# Exploring an antibody's interface with a radical SAM protein

The target is a radical SAM protein, or possibly one domain of it: MHPALLRQAAELSFNSGGCIKFDLKAWSEELHIALCGVSNKRTLENFTMLADYVKRRLTPPFLVASTLLIPGYIDKEEVSRIAAFISSLSPDIPYALLAFHPRFIMNDLPPTSKRHAQECLAEAKAQGLTNVRLGNINLLGDYY

The starting binder is an antibody Fv, with heavy-chain and light-chain variable domains: VH: QVQLQESGPGLVKPSETLSLTCTVSGFSHPFFLNHWVRQAPGKGLEWLGVIYGTGETYYNTPFTSRLTISVDTSKNQFSLKLSSVTAADTAVYYCARSPSSAIDHWGQGTLVTVSS VL: EIVLTQSPDFQSVTPKEKVTITCRASQSVSFYLHWYQQKPDQSPKLLIKHINELQSGIPSRFSGSGSGTDFTLTINSLEAEDAATYYCQQDSDLPWTFGQGTKLEIK

Predicted starting complex, target first:
Amino acid sequence: MHPALLRQAAELSFNSGGCIKFDLKAWSEELHIALCGVSNKRTLENFTMLADYVKRRLTPPFLVASTLLIPGYIDKEEVSRIAAFISSLSPDIPYALLAFHPRFIMNDLPPTSKRHAQECLAEAKAQGLTNVRLGNINLLGDYY
Amino acid sequence: QVQLQESGPGLVKPSETLSLTCTVSGFSHPFFLNHWVRQAPGKGLEWLGVIYGTGETYYNTPFTSRLTISVDTSKNQFSLKLSSVTAADTAVYYCARSPSSAIDHWGQGTLVTVSS
Amino acid sequence: EIVLTQSPDFQSVTPKEKVTITCRASQSVSFYLHWYQQKPDQSPKLLIKHINELQSGIPSRFSGSGSGTDFTLTINSLEAEDAATYYCQQDSDLPWTFGQGTKLEIK
């Protein structure tokens, strides 16, 4: 989304008490292109702009972040980098780590393991985020 | 931390093109906006324009026909070209960097004099 | 274009006094209002971001307040080193604009 339009949407959502849920898919630009077909430059710029609003309203949260834990691609090192970035903007931004289950795309990958999810959770908390949670926990298993 | 350093000729003849380069060193966030700001002697700060990480540019209205801002990511540099200069373009030129809002890093500035 | 008008243009001040500098915007800038300090022959330095967010390394005697169109920079107990020119700046809308500046001198 163009930055000017995003500021307008952010202003409207902020003033109405709304929440923006923002997916941060990968930190490494090369990995982001491999997973999404596009660079993450605009994504990181947009997230940073939205973070300007966070200190203006802590409850309910204005901005929440999420990352899908794709086995073999999004490991604890990627999560650590994303979490450090989020924390550098505001440690109060909620961060959800979402379990992956293979469906139409990437159906040759296992679901997210419990170990994988727990390692990522620990890394995200270590970066100083005050609200980190696992999502889609019903998909976790002991795959690897 | 992030440091910015302007470079280029300090003297430019009227009607010619003023050309400056800003070299950025140090590591910071991967997002940034790169700005040029100038200050005529004894006067206030004047925002000239910005280039986004995407390569999009926005110029202050008086400069839209004369100003070009560009980036060379391989050299960590961005540049200013201001064509058809006059004595009114004599100023200290600052390169600067911001996240989405507020300019938090400034170069030391370079005086460019437009004179015959 | 959003015009920022500062008051006063110039002020001569006694050390230890409280100083207020105002910035008025020609239209609302939301919270996108920032304050800079520029000492002679130096680059500007960001003091306060987003109305009232004091930047790292800036003394606690500096504070900012306001909303919408009316903003204030306060120096609670002036030190000699605070003699400088102060600028407000908005980035709510393009082009980004600065106020005309307020020069503080020590009596």
């Amino acid at each position: 989304m163009h930055p000017a339009l995003l500021r307008q949407a952010a202003e409207l959502s902020f003033n109405s008490g709304g929440c923006i849920k923002f997916d941060l898919k990968a930190w490494s630009e090369e990995l982001h292109i491999a997973l999404c077909g596009v660079s993450n430059k605009r994504t990181l710029e947009n997230f940073t702009m939205l973070a300007d609003y966070v200190k203006r309203r802590l409850t309910p949260p204005f901005l929440v972040a999420s990352t899908l834990l794709i086995p073999g691609y999004i490991d604890k090192e990627e999560v650590s980098r994303i979490a450090a970035f989020i924390s550098s903007l505001s440690p109060d931004i909620p961060y959800a780590l979402l379990a992956f289950h293979p469906r139409f795309i990437m159906n040759d990958l296992p679901p997210t393991s419990k170990r994988h999810a727990q390692e990522c959770l620990a890394e995200a908390k270590a970066q100083g985020l005050t609200n980190v949670r696992l999502g889609n926990i019903n998909l976790l298993g002991d795959y690897y | 931390q992030v440091q910015l350093q302007e470079s280029g000729p300090g003297l430019v003849k009227p009607s010619e093109t003023l050309s400056l380069t800003c070299t950025v060193s140090g590591f910071s966030h991967p997002f940034f906006l790169n700005h040029w700001v100038r200050q005529a002697p004894g006067k206030g700060l004047e925002w000239l324009g910005v280039i986004y990480g995407t390569g999009e540019t926005y110029y202050n209205t008086p400069f839209t026909s004369r100003l070009t801002i560009s980036v060379d990511t391989s050299k960590n540099q961005f540049s200013l070209k201001l064509s058809s200069v006059t004595a009114a373009d004599t100023a200290v030129y600052y390169c600067a960097r911001s996240p989405s809002s507020a300019i938090d890093h400034w170069g030391q500035g370079t005086l460019v004099t437009v004179s015959s | 274009e959003i015009v920022l008008t500062q008051s006063p243009d110039f002020q001569s001040v006694t050390p230890k006094e409280k100083v207020t500098i105002t910035c008025r915007a020609s239209q609302s800038v939301s919270f996108y209002l920032h304050w800079y300090q520029q000492k002679p022959d130096q680059s500007p330095k960001l003091l306060i971001k987003h109305i009232n967010e004091l930047q790292s390394g800036i003394p606690s005697r500096f504070s900012g307040s306001g909303s919408g169109t009316d903003f204030t920079l306060t120096i609670n107990s002036l030190e000699a080193e605070d003699a400088a020119t102060y600028y407000c700046q908005q980035d709510s809308d393009l082009p980004w604009t600065f106020g005309q500046g307020t020069k503080l001198e020590i009596k």

The site is mostly helical. The heavy chain faces target residues including Trp27, Arg42, Glu45 and Thr48, while the light chain faces Arg7, Glu11, Asp52, Tyr53 and Arg56. Numbering runs sequentially along each chain and follows no antibody scheme.

Nothing here has been measured: all structures and effects on binding are computed predictions. Each round modifies the template, the best design so far.

## Round 1: Light-chain position 32

Phenylalanine goes in place of light-chain Tyr32, which rests against target Arg7 and hydrogen-bonds to Tyr53. The replacement seems to enhance predicted affinity, and it enters the template.

The ring now lies against target Arg7, Asp52 and Tyr53, and heavy-chain Ser100 gains a hydrogen bond to the backbone of target Thr48. Ring packing apparently matters more here than the hydroxyl, which is costly to strip of water.

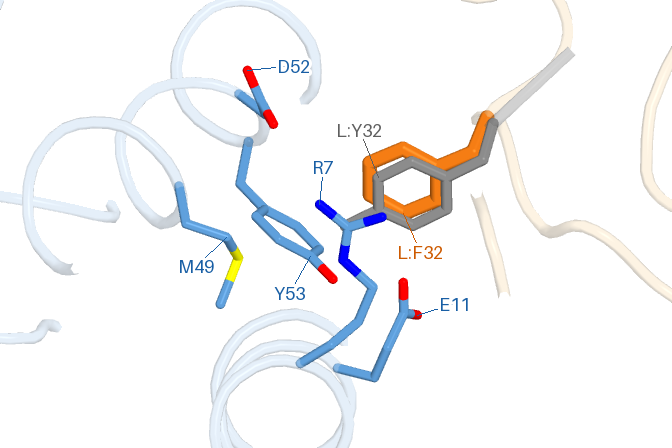
Phenylalanine (orange) in place of light-chain Tyr32 (gray), with target Arg7, Asp52 and Tyr53 (blue). Each close-up shows one of several predicted models, with close polar atoms joined by dashes; only those that persist from model to model count as bonds in the text.

## Round 2: Heavy-chain position 54

Glutamine goes in place of heavy-chain Thr54, which touches target Lys41 and hydrogen-bonds to Arg42 and, through its backbone, Glu45. Computed affinity roughly matches that of the template, which stays.

Glutamine still touches target Lys41 and Arg42 but loses those bonds. Neighboring contacts with Glu45 also go, and heavy-chain Ser100 trades its bond to target Thr48 for one to Arg7. This polar network appears to tolerate rearrangement.

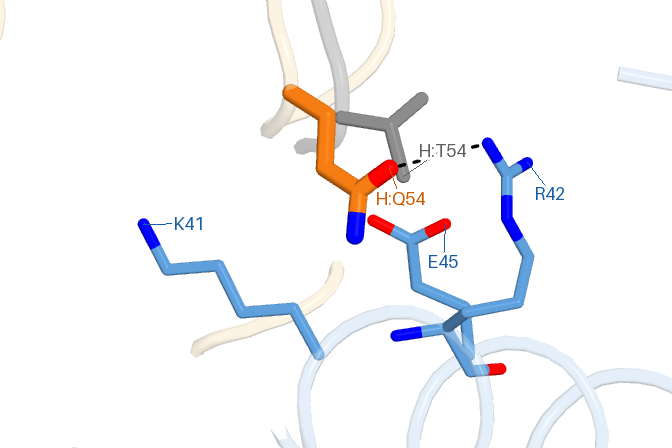
Glutamine in place of heavy-chain Thr54, with target Lys41, Arg42 and Glu45.

## Round 3: Heavy-chain 52 and 100, light-chain 92

Leucine goes in place of heavy-chain Tyr52, asparagine in place of heavy-chain Ser100, and glycine in place of light-chain Ser92. Tyr52 contacts target Pro3 and Glu45, Ser100 nestles against Met49 while bonding to Thr48 and Asp52, and Ser92 grazes Arg7. The combination is predicted to make a far poorer binder and is dropped.

No reliable bound arrangement emerges. Losing a ring, crowding a snug serine site or loosening a loop could each contribute.

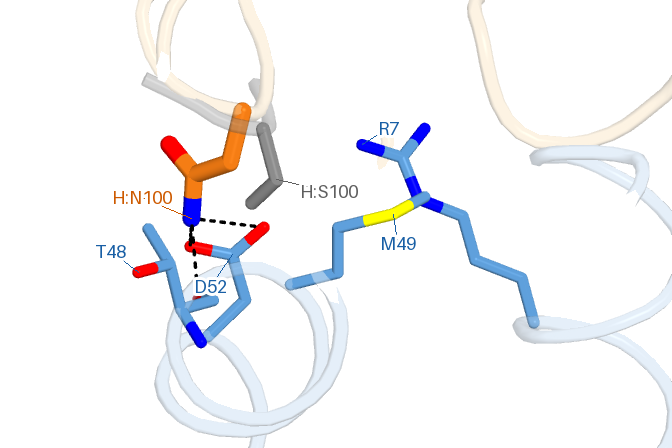
Asparagine in place of heavy-chain Ser100, with target Thr48, Met49 and Asp52.

## Round 4: Heavy-chain position 58

Glutamine goes in place of heavy-chain Tyr58, which leans on target His2. This seems to leave predicted affinity intact, and the template stands.

Glutamine finds no lasting partner, suggesting that the ring's contact contributes little.

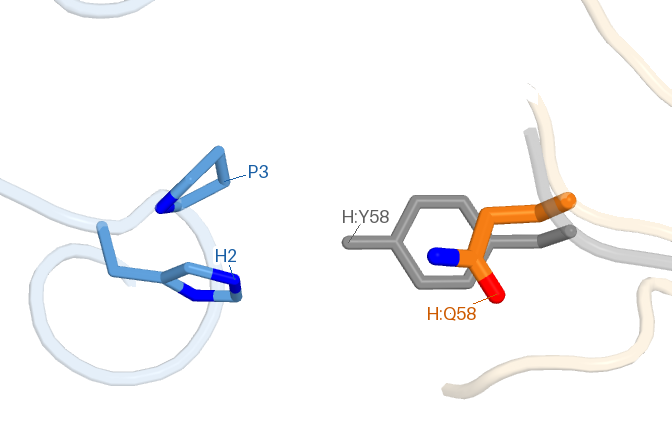
Glutamine in place of heavy-chain Tyr58, with target His2 and Pro3.

## Round 5: Heavy-chain 30 and 56, light-chain 30

Leucine goes in place of heavy-chain Pro30, tyrosine in place of heavy-chain Glu56, and arginine in place of light-chain Ser30. On the target, the proline touches Trp27 and Phe85, the glutamate forms a salt bridge with Arg42, and the serine bonds to Glu11. Modelled affinity is about level with the template, which is retained.

The antibody, however, docks differently. Tyrosine meets target Thr59 and Pro60, leucine brushes Ser16, and arginine skims Asp52, Lys55 and Arg56. The result therefore says little about these replacements in the original orientation.

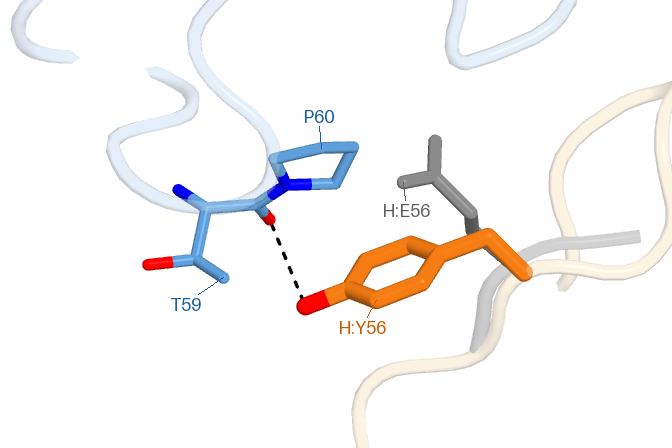
Tyrosine in place of heavy-chain Glu56, with target Thr59 and Pro60 and the old binder overlaid on the new pose.

## Round 6: Heavy-chain 56 and 99, light-chain 52

Tyrosine again goes in place of heavy-chain Glu56, now with leucine in place of heavy-chain Pro99 and tyrosine in place of light-chain Asn52. The old residues respectively pair with target Arg42, graze Thr48 and bond to Arg56. Binding is predicted to be essentially unchanged, so none is kept.

Heavy-chain Tyr56 bonds to target His2 and touches Pro3, the leucine settles against Thr48, and light-chain Tyr52 both bonds to and lies along target Arg56. Added packing may offset losing the salt bridge and heavy-chain Ser100's bond to target Thr48.

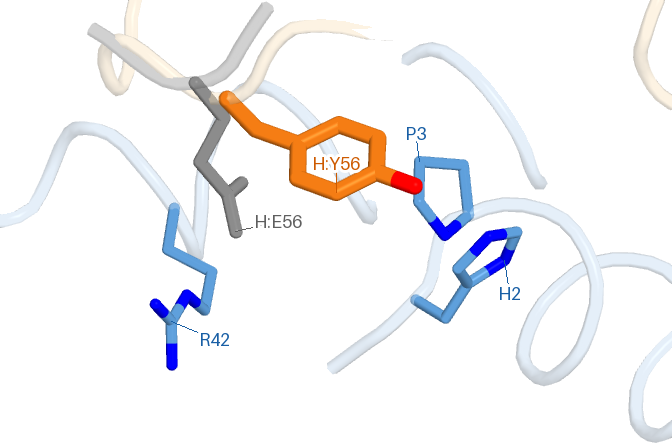
Tyrosine in place of heavy-chain Glu56, with target His2, Pro3 and Arg42.

## Round 7: Light-chain position 92

Tyrosine goes in place of light-chain Ser92, which scarcely reaches target Arg7. The replacement seems to enhance computed affinity and joins the template.

The ring reaches target Glu11, probably covering surface that serine is too short to use. That apparently outweighs a lost hydrogen bond between light-chain Asn52 and target Arg56.

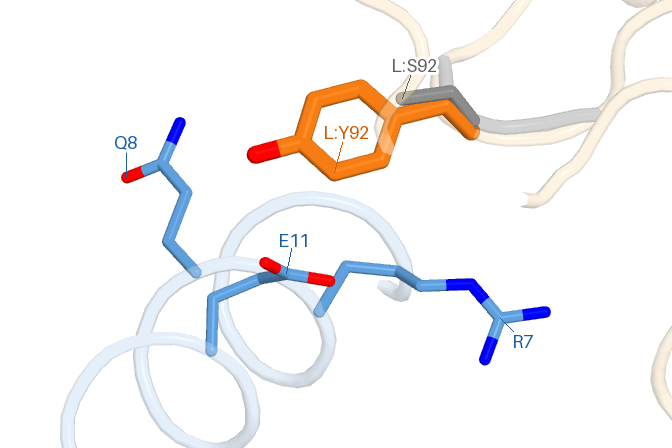
Tyrosine in place of light-chain Ser92, with target Arg7, Gln8 and Glu11.

## Round 8: Heavy-chain 31 and 54, light-chain 94

Valine goes in place of heavy-chain Phe31, serine in place of heavy-chain Thr54, and aspartate in place of light-chain Leu94. The phenylalanine contacts target Leu44, Glu45, Thr48, Phe85 and Leu89; the threonine meets Arg42 and Glu45; the leucine touches Pro3. Predicted affinity increases relative to the template, and all three carry forward.

Valine keeps the ring's partners except Leu89, serine adds a side-chain bond to target Glu45, and aspartate touches His2. Heavy-chain Pro30 also gains contact with target Phe85. This round alone cannot apportion the credit.

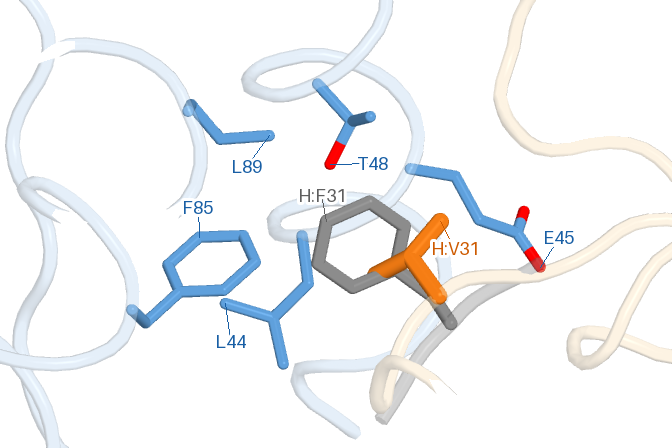
Valine in place of heavy-chain Phe31, with target Leu44, Glu45, Thr48, Phe85 and Leu89.

## Round 9: Heavy-chain position 54

Threonine returns in place of heavy-chain Ser54, whose backbone and side chain both bond to target Glu45. The binder is predicted to be about as strong as before, and serine stays.

Threonine keeps the backbone bond and touches target Lys41 and Arg42. Serine's extra bond thus seems unnecessary for the previous gain.

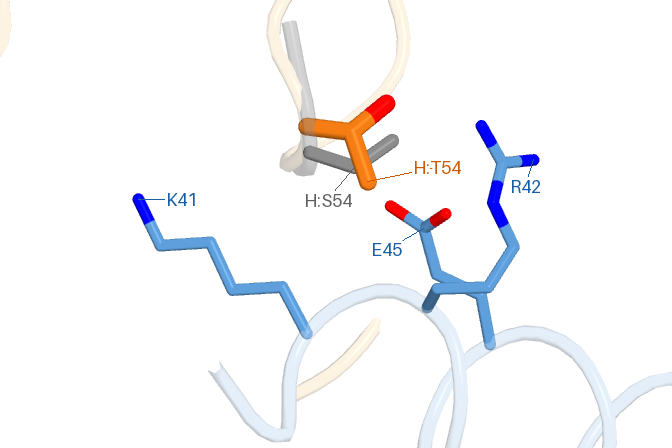
Threonine in place of heavy-chain Ser54, with target Lys41, Arg42 and Glu45.

## Round 10: Light-chain position 31

Aspartate goes in place of light-chain Phe31, which lies across target Asp52, Tyr53 and Arg56. This seems to diminish predicted affinity sharply and is discarded.

Aspartate forms a salt bridge with target Arg56 but abandons the other partners. Light-chain His50 loses its bond to that arginine, and heavy-chain Pro30 leaves target Phe85. The ion pair probably cannot repay the lost packing, especially with the target's negative Asp52 nearby.

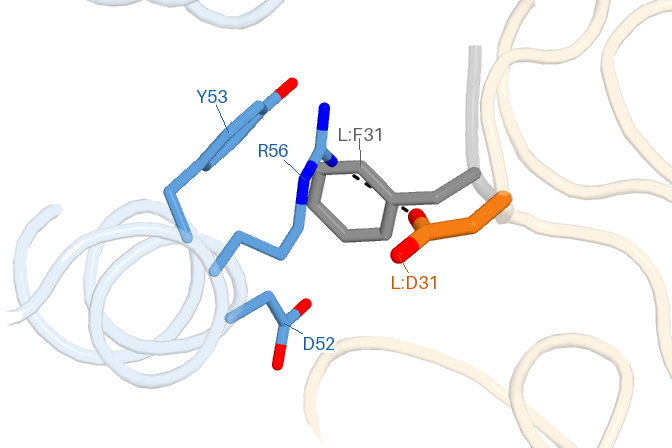
Aspartate in place of light-chain Phe31, with target Asp52, Tyr53 and Arg56.

## Round 11: Heavy-chain 32, light-chain 51 and 92

Tyrosine goes in place of heavy-chain Phe32, alanine in place of light-chain Ile51, and leucine in place of light-chain Tyr92. Phe32 has no stable target partner, Ile51 brushes target Arg56, and Tyr92 now rests on target Arg7, bonding through its own backbone. Computed affinity is comparable, so the template remains.

The first two positions stay marginal. Leucine touches target Arg7 and Glu11, although backbone bonds from light-chain positions 91 and 92 to that arginine disappear. Bulk may matter more than aromaticity at 92.

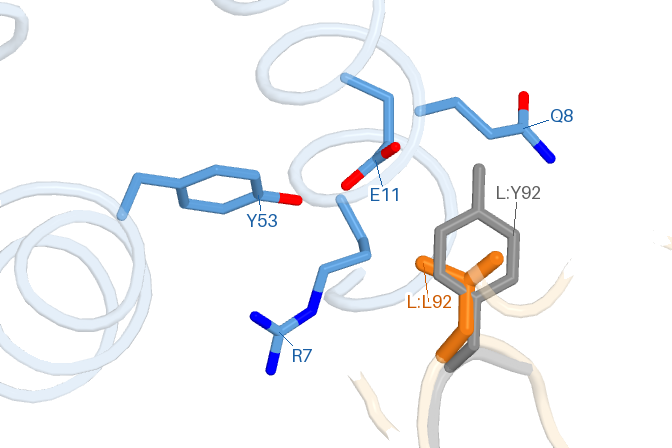
Leucine in place of light-chain Tyr92, with target Arg7 and Glu11.

## Round 12: Light-chain position 91

Asparagine goes in place of light-chain Asp91, whose backbone bonds to target Arg7. This is predicted to leave binding much the same and is not adopted.

The backbone bond survives, though heavy-chain Ser100 loses touch with target Met49. The negative charge appears dispensable.

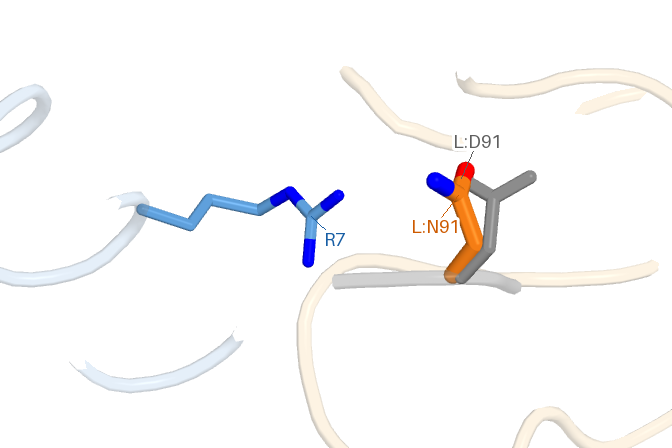
Asparagine in place of light-chain Asp91, with target Arg7.

## Round 13: Heavy-chain position 31

Phenylalanine returns in place of heavy-chain Val31, which sits among target Leu44, Glu45, Thr48 and Phe85. The reversal seems to diminish modelled affinity greatly, so valine stays.

The ring keeps target Leu44 and Phe85 but exchanges Glu45 and Thr48 for Trp27. Heavy-chain His29 and Pro30 lose target Phe85, and the histidine's bond to Ser88 breaks. The larger side chain likely displaces its loop, which points to valine as an important part of round 8.

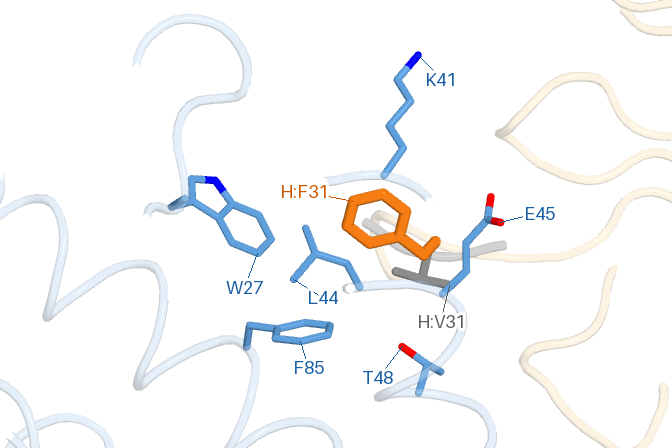
Phenylalanine in place of heavy-chain Val31, with target Trp27, Leu44 and Phe85.

## Round 14: Heavy-chain 58, light-chain 91 and 94

Serine goes in place of heavy-chain Tyr58, lysine in place of light-chain Asp91, and glutamine in place of light-chain Asp94. Tyr58 touches target His2 and Pro3, Asp91 bonds to target Arg7, and Asp94 meets target His2. Predicted affinity falls far below that of the template, which is kept.

Serine and glutamine make no lasting contact, lysine only grazes Arg7, and heavy-chain Ser54 loses its side-chain bond to target Glu45. Repulsion between lysine and arginine is plausible, but cannot be separated from the lost packing.

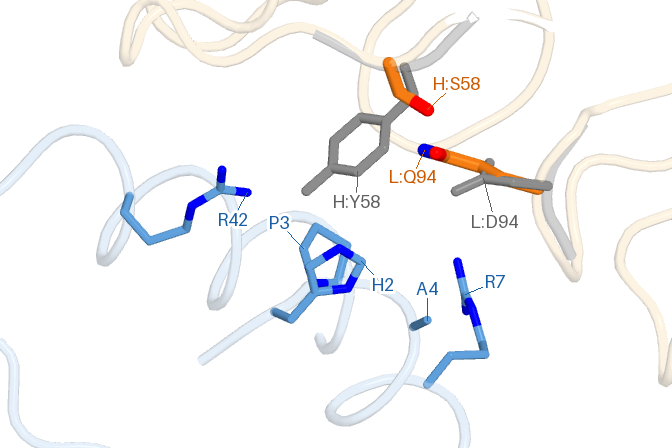
Serine in place of heavy-chain Tyr58 and glutamine in place of light-chain Asp94, with target His2, Pro3 and Arg7.

## What this target wants

The best design in the series comes from round 8 and is predicted to bind far better than the start. It carries heavy-chain Val31 and Ser54 with light-chain Phe32, Tyr92 and Asp94: VH: QVQLQESGPGLVKPSETLSLTCTVSGFSHPVFLNHWVRQAPGKGLEWLGVIYGSGETYYNTPFTSRLTISVDTSKNQFSLKLSSVTAADTAVYYCARSPSSAIDHWGQGTLVTVSS VL: EIVLTQSPDFQSVTPKEKVTITCRASQSVSFFLHWYQQKPDQSPKLLIKHINELQSGIPSRFSGSGSGTDFTLTINSLEAEDAATYYCQQDYDDPWTFGQGTKLEIK

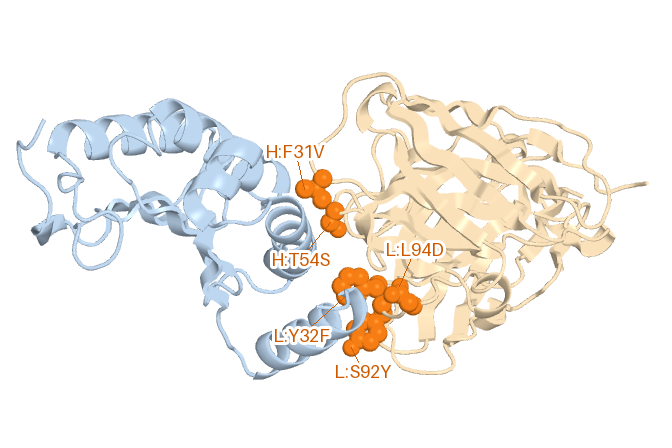
The final complex, with the target pale blue, the binder pale orange and side chains that differ from the start as orange spheres.

On the light chain, the predictions favor nonpolar rings at 31 and 32, covering target Arg7, Asp52, Tyr53 and Arg56, and a bulky residue at 92 beside target Arg7 and Glu11. On the heavy chain, they favor compact, hydrophobic valine at 31, which seems to let its loop settle against target Phe85 and Ser88. Heavy-chain 54 accepts several neutral polar side chains, and light-chain 91 takes aspartate or asparagine.

The predictions argue against aspartate at light-chain 31 and phenylalanine at heavy-chain 31. More tentatively, since the evidence comes from combined replacements, they favor keeping heavy-chain Tyr52 and Ser100, retaining some contact with target His2 and Pro3, and avoiding positive charge beside target Arg7.